# Nanobody variants against a bacterial PemK/MazF family toxin

The target, a type II toxin-antitoxin system PemK/MazF family toxin: MPARGEVWLIDFGLAGKTRPALVVSVAFGEQDRSLITVVPHTTSLRGSPFEITVRAPFLKPGAFLVQGVTTFPTARALHRLGALHPEAFTKVFAGLLRWLGHFHEE

The starting nanobody: EVQLVESGGGLVQPGRSLTLSCAASGFIAHDDSRGWYRQAPGKQRELVAAIGNGYIDYADSVKGRFTISRDNAKNSIYLQMNSLRPEDTALYYCAALHFTTNRLYWGQGTQVTVSS

The site combined a target loop, R55 to P61, with strand residues including L9, T18 and H79 to L81. The nanobody gripped the loop with all three CDRs, while its framework and CDR3 covered the strands. Numbering is sequential along each chain, not by an antibody scheme.

All structures and rankings here came from computation, not from measurement. Each candidate was made from and compared with the reference, the best design so far.

1. F99Y with N102S scored far below the starting design. In CDR3, F99 had lain against target F58, L59 and K60, and N102 had hydrogen-bonded to the target T18 backbone. The candidate had no reliable pose, so the two mutations' effects could not be separated.

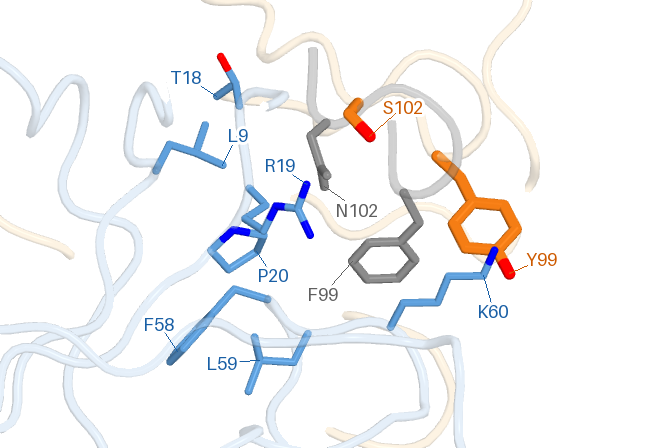
F99Y and N102S overlaid on the reference pose near target T18 and F58 to K60, with old side chains gray, new ones orange and target residues blue. The close-ups each come from a single predicted structure, whose polar contacts are dashed; the description keeps to bonds found in a majority of the models.

2. F99M with N102S also ranked far lower, and could not be placed with confidence. Methionine is hydrophobic but lacks the flat ring that had met target F58, while serine may have been too short to reach target T18.

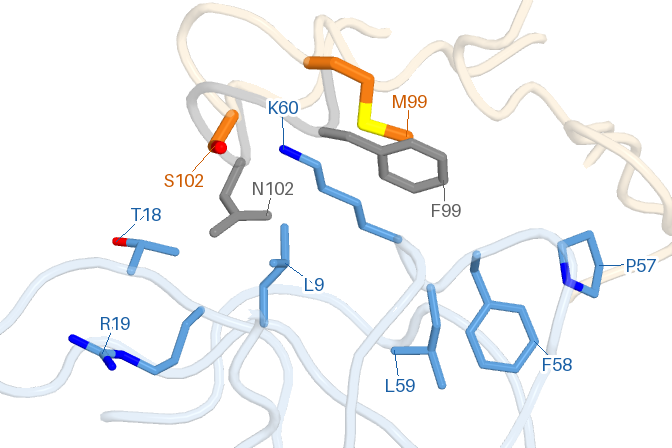
F99M and N102S overlaid on the reference pose near target T18 and F58.

3. G52V with L97Y was greatly inferior by the score. G52 in CDR2 had grazed target P57, and L97 in CDR3 had rested on target L81. Both mutations added bulk, so crowding was plausible, though no dependable pose emerged to show it.

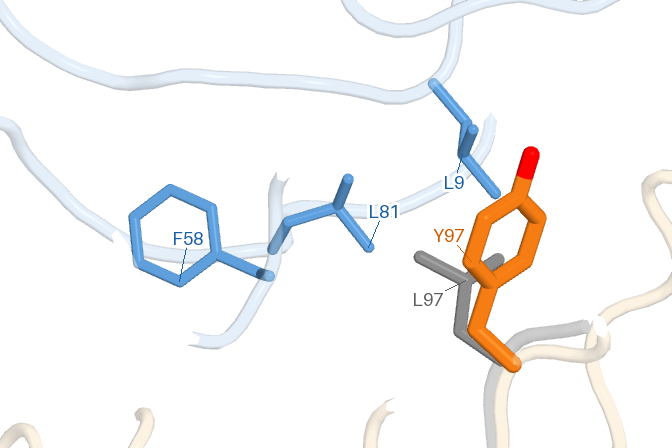
L97Y overlaid on the reference pose beside target L9, F58 and L81.

4. F99Y alone scored far below the reference. One added hydroxyl was enough to leave the binding mode uncertain, without N102S. The surface formed by target F58 to K60 apparently preferred a wholly nonpolar ring.

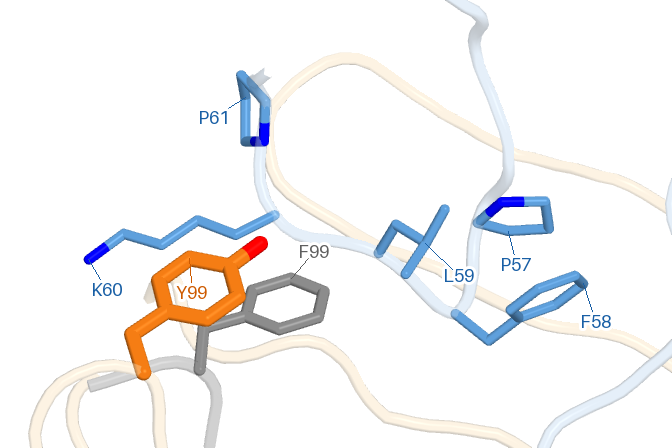
F99Y beside target P57 to P61.

5. N53D was expected to be a much weaker binder. The CDR2 asparagine had hydrogen-bonded to the target L59 backbone and touched P61. Aspartate has nearly the same shape, but its charged side chain cannot donate a hydrogen bond, which may explain why no convincing complex formed.

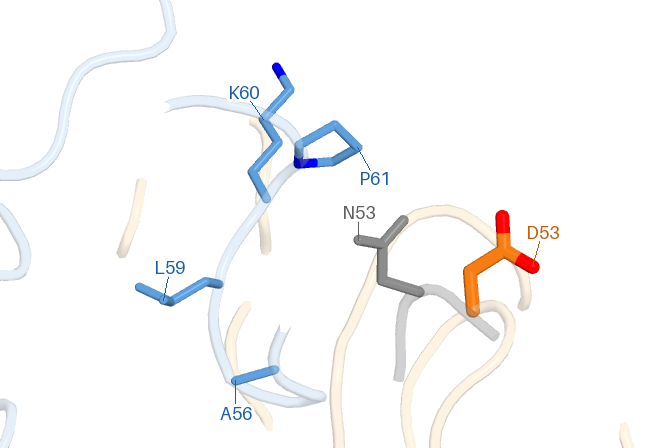
N53D overlaid on the reference pose near target L59 and P61.

6. N53K with Y55R ranked far lower. Binder Y55 had both packed against and hydrogen-bonded to target R55. The pose was unresolved, but two new positive charges near target R55 and K60 could have been repelled, and the asparagine that bonded to target L59 was gone.

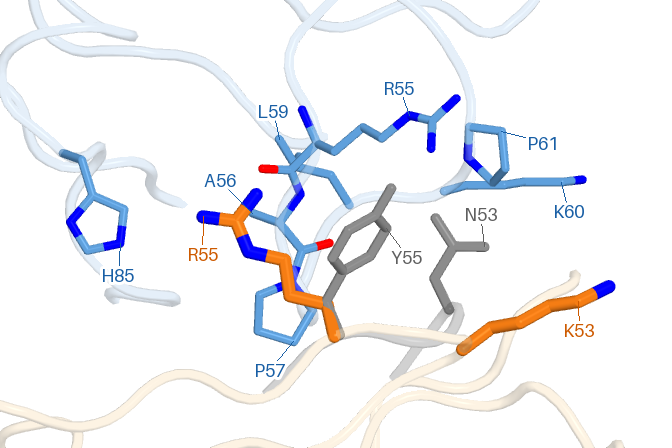
N53K and Y55R overlaid on the reference pose near target R55, L59 and K60.

7. N53T with L97I scored far below the reference, leaving no trustworthy pose. Both new side chains branch close to the backbone, and either might have failed to reproduce the old contact, with target L59 and L81 respectively.

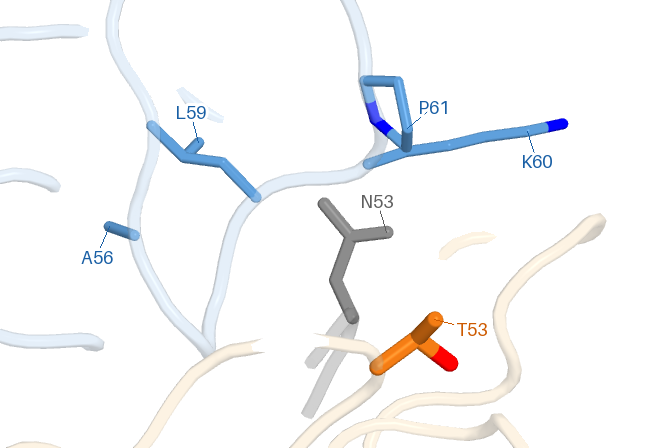
N53T overlaid on the reference pose near target L59 and P61.

8. Combining L97F and N102S gave a candidate far inferior by the score. It enlarged the side chain facing target L81 and shortened the one bonded to target T18. With the placement uncertain, neither mutation could be singled out.

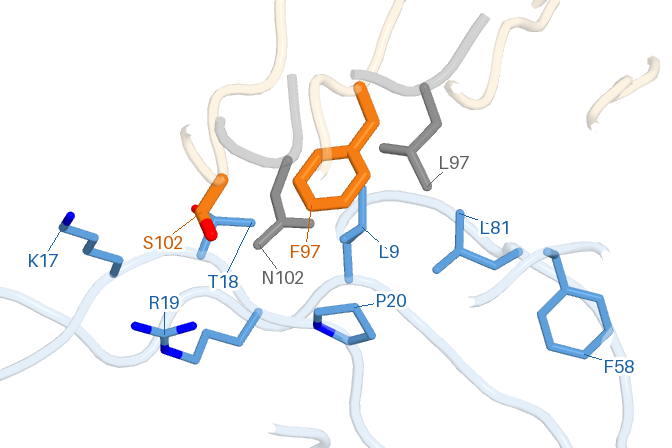
L97F and N102S near target L9, T18 and L81.

9. H30S with I51F ranked higher and became the reference. Position 30 in CDR1 made no lasting target contact as either residue, and position 51 in CDR2 only brushed target P57 before and after. These contacts did not explain the gain.

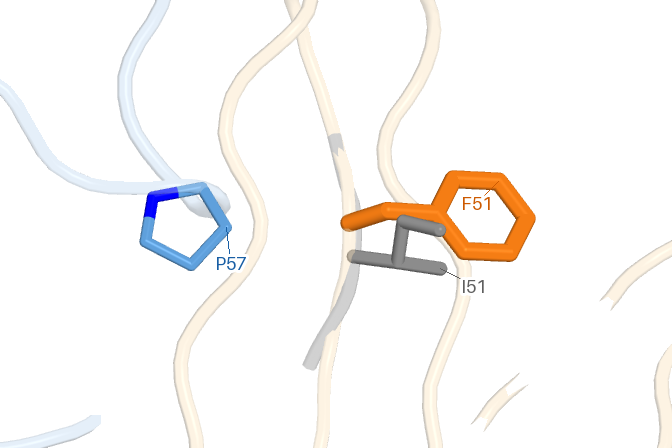
I51F beside target P57.

10. S33F with F99E scored far below the new reference. In CDR1, F33 traded serine's hydrogen bond to the target P57 backbone for packing on P57 and F58. E99 gave up the ring's packing and scarcely reached target K60, despite their opposite charges. Binder N53 gained loop contacts, but Y55 lost its hydrogen bond to target R55.

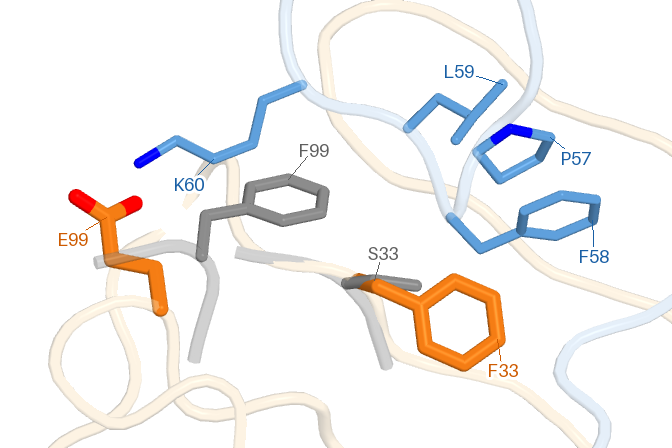
S33F and F99E beside target P57 to K60.

11. Y55L was expected to be a stronger binder and was carried forward. Leucine gave up the hydrogen bond to target R55 but extended its packing from R55 to A56 and P57, while the binder N53 backbone gained a hydrogen bond to target R55. The smaller side chain probably let CDR2 settle closer to the loop.

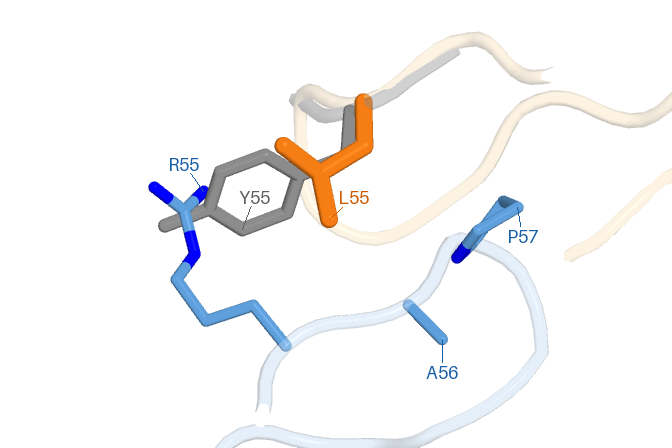
Y55L beside target R55, A56 and P57.

12. D57R with N102L ranked far lower and had no settled pose. In the reference, CDR2's D57 touched target P57 and hydrogen-bonded to H85, while binder N102 touched target L9 and bonded to the T18 backbone. Reversing the charge or removing the amide could each have broken a polar anchor.

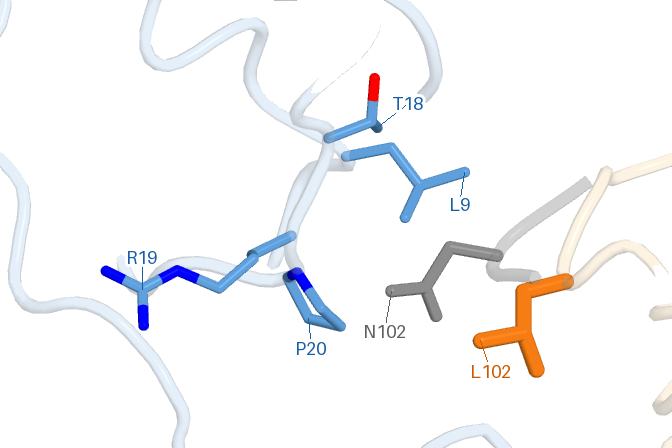
N102L overlaid on the reference pose near target L9 and T18.

13. S33V with D57K was much inferior by the score. Valine lacked the hydroxyl suited to the target P57 backbone, and lysine again put a positive charge by target H85. Either may have mattered, but the model was too uncertain to tell.

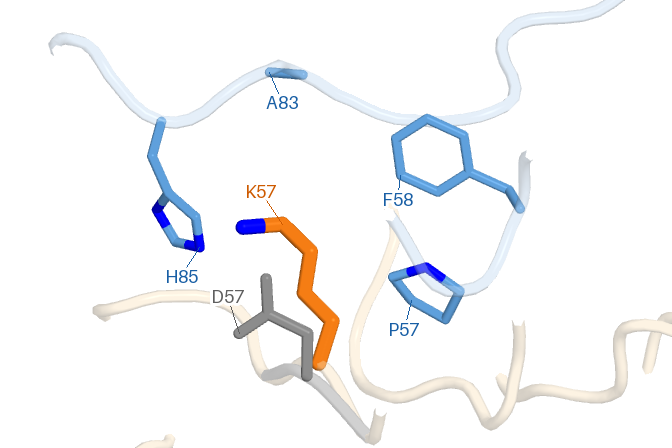
D57K overlaid on the reference pose near target P57 and H85.

14. F51I with T100D scored above the reference and replaced it. Binder position 51, restored to isoleucine, still only skimmed target P57. In CDR3, T100 had made no steady contact, whereas D100 formed a salt bridge with target K60, and binder D57 also gained packing on target H85. The salt bridge was the likeliest cause, although T100D was not tested alone.

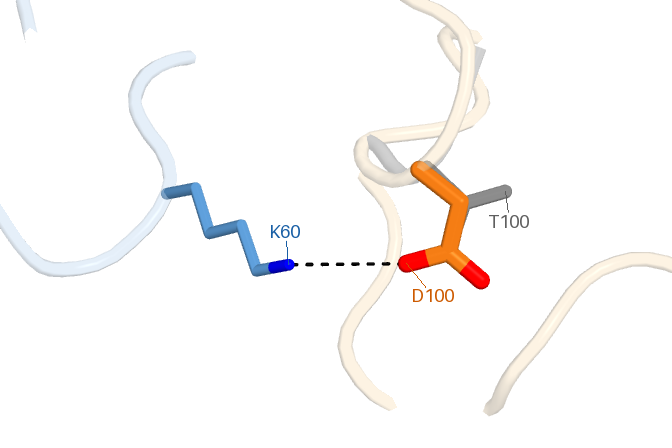
T100D beside target K60.

15. R34M ranked about level with the reference and was not kept. Neither side chain at this CDR1 position engaged the target steadily. Binder D57 lost its packing on target H85, evidently at little cost.

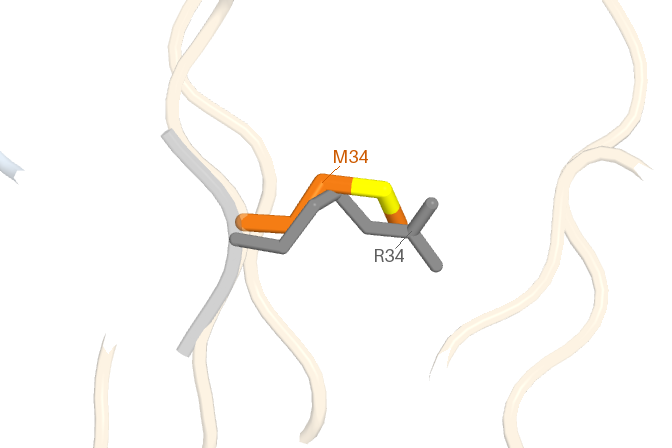
R34M, with no target residue close enough to be drawn.

16. S33L with L97Y was expected to bind much more weakly. The pair removed the small hydrogen-bond donor at target P57 and brought a large ring toward target L81. Both spots may have been tight, but there was no credible pose to inspect.

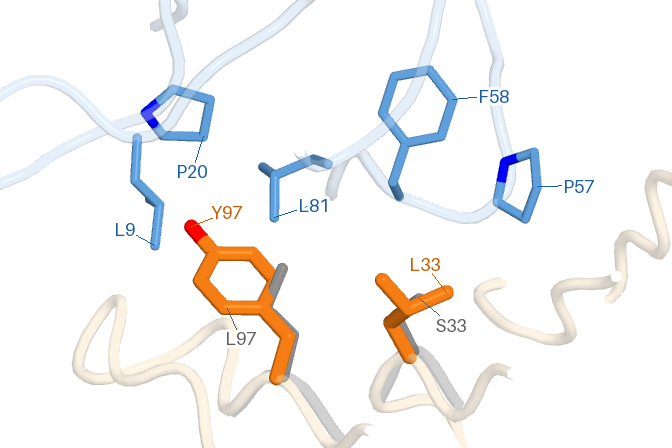
S33L and L97Y near target P57, F58 and L81.

17. D57P with L97F scored far below the reference, again without a reliable placement. Proline removed the carboxylate facing target H85 and may have strained the binder's backbone, while phenylalanine may have crowded target L81.

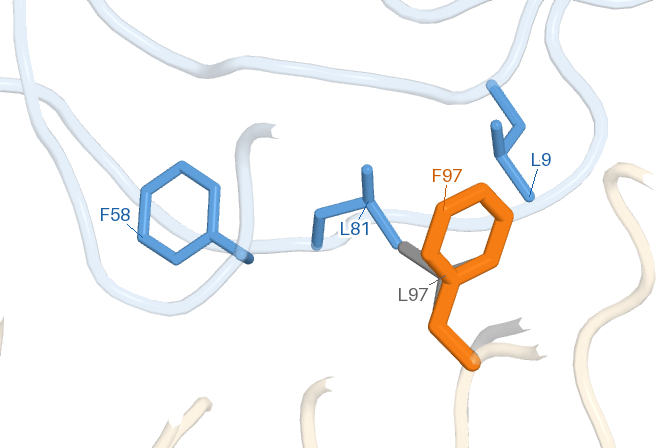
L97F overlaid on the reference pose beside target L9, F58 and L81.

18. F99Y, now made in the current reference, ranked far lower. Y99 kept its contacts with target L59 and K60 and hydrogen-bonded to the P57 backbone, but no longer packed on F58. Binder N102 gained packing on target T18, while framework Y37 and L47 lost theirs on target L81 and G82, respectively. Accommodating the hydroxyl seemed to disturb the wider fit.

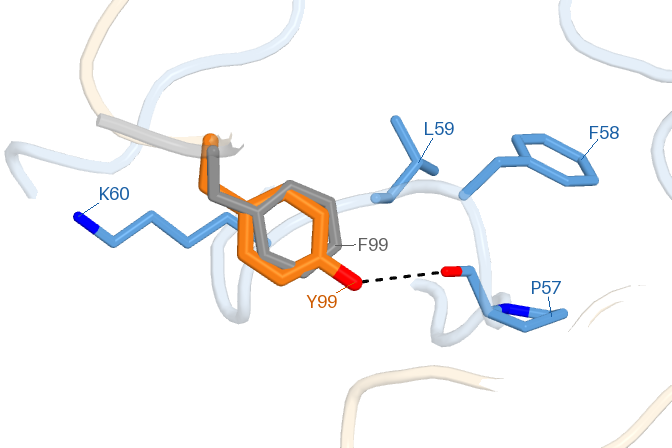
F99Y beside target P57 to K60.

19. N53F with L55D was far inferior by the score. F53 spread across target L59 to P61 but lost the hydrogen bond to L59. D55 made a salt bridge with target R55 but lost contact with A56. The new interactions apparently could not repay those losses.

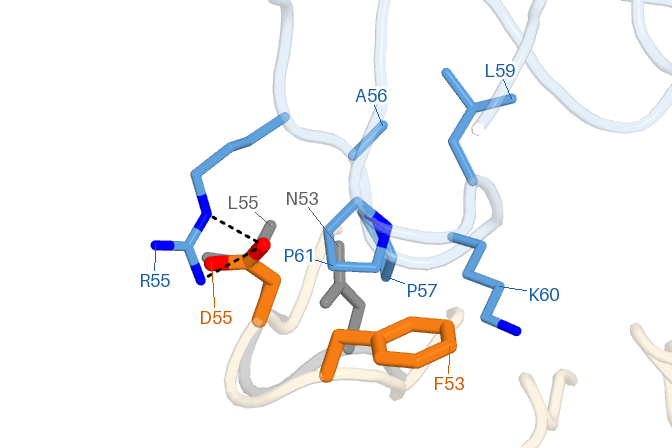
N53F and L55D beside target R55, A56, L59 and P61.

The best design was candidate 14, which carried H30S, Y55L and T100D relative to the start. It ranked far above the starting nanobody and had a confidently predicted interface.

Its sequence: EVQLVESGGGLVQPGRSLTLSCAASGFIASDDSRGWYRQAPGKQRELVAAIGNGLIDYADSVKGRFTISRDNAKNSIYLQMNSLRPEDTALYYCAALHFDTNRLYWGQGTQVTVSS

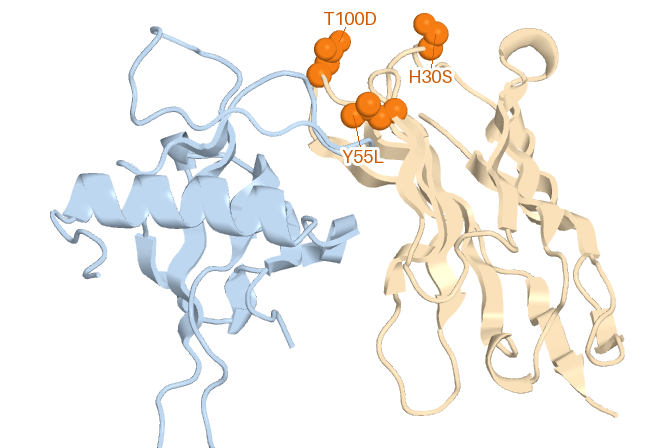
The final complex, with the target pale blue, the binder pale orange and side chains that differ from the start as orange spheres.

The predictions favored a binder that combined close nonpolar packing with hydrogen bonds to the target's backbone. Along the target loop, that meant phenylalanine at binder position 99 against F58 to K60, leucine at 55 against R55 to P57, and asparagine at 53 bonding to L59. Serine at 33 bonded to target P57, and aspartates at 57 and 100 met target H85 and K60. On the strands, binder L97 and L104 supplied aliphatic packing and N102 bonded to target T18, supported by framework Y37, R45 and L47.

The clearest things to avoid, by these predictions, were a ring hydroxyl at binder position 99 and an aspartate at 53, and every other replacement tried at those positions also ranked far lower. So did candidates with bulk at 33, aromatics or isoleucine at 97, a basic residue or proline at 57, or no amide at 102, although those were tested only in pairs. A new hydrogen bond or salt bridge was not favored when it came with the loss of packing on target F58 or of the bond to target L59.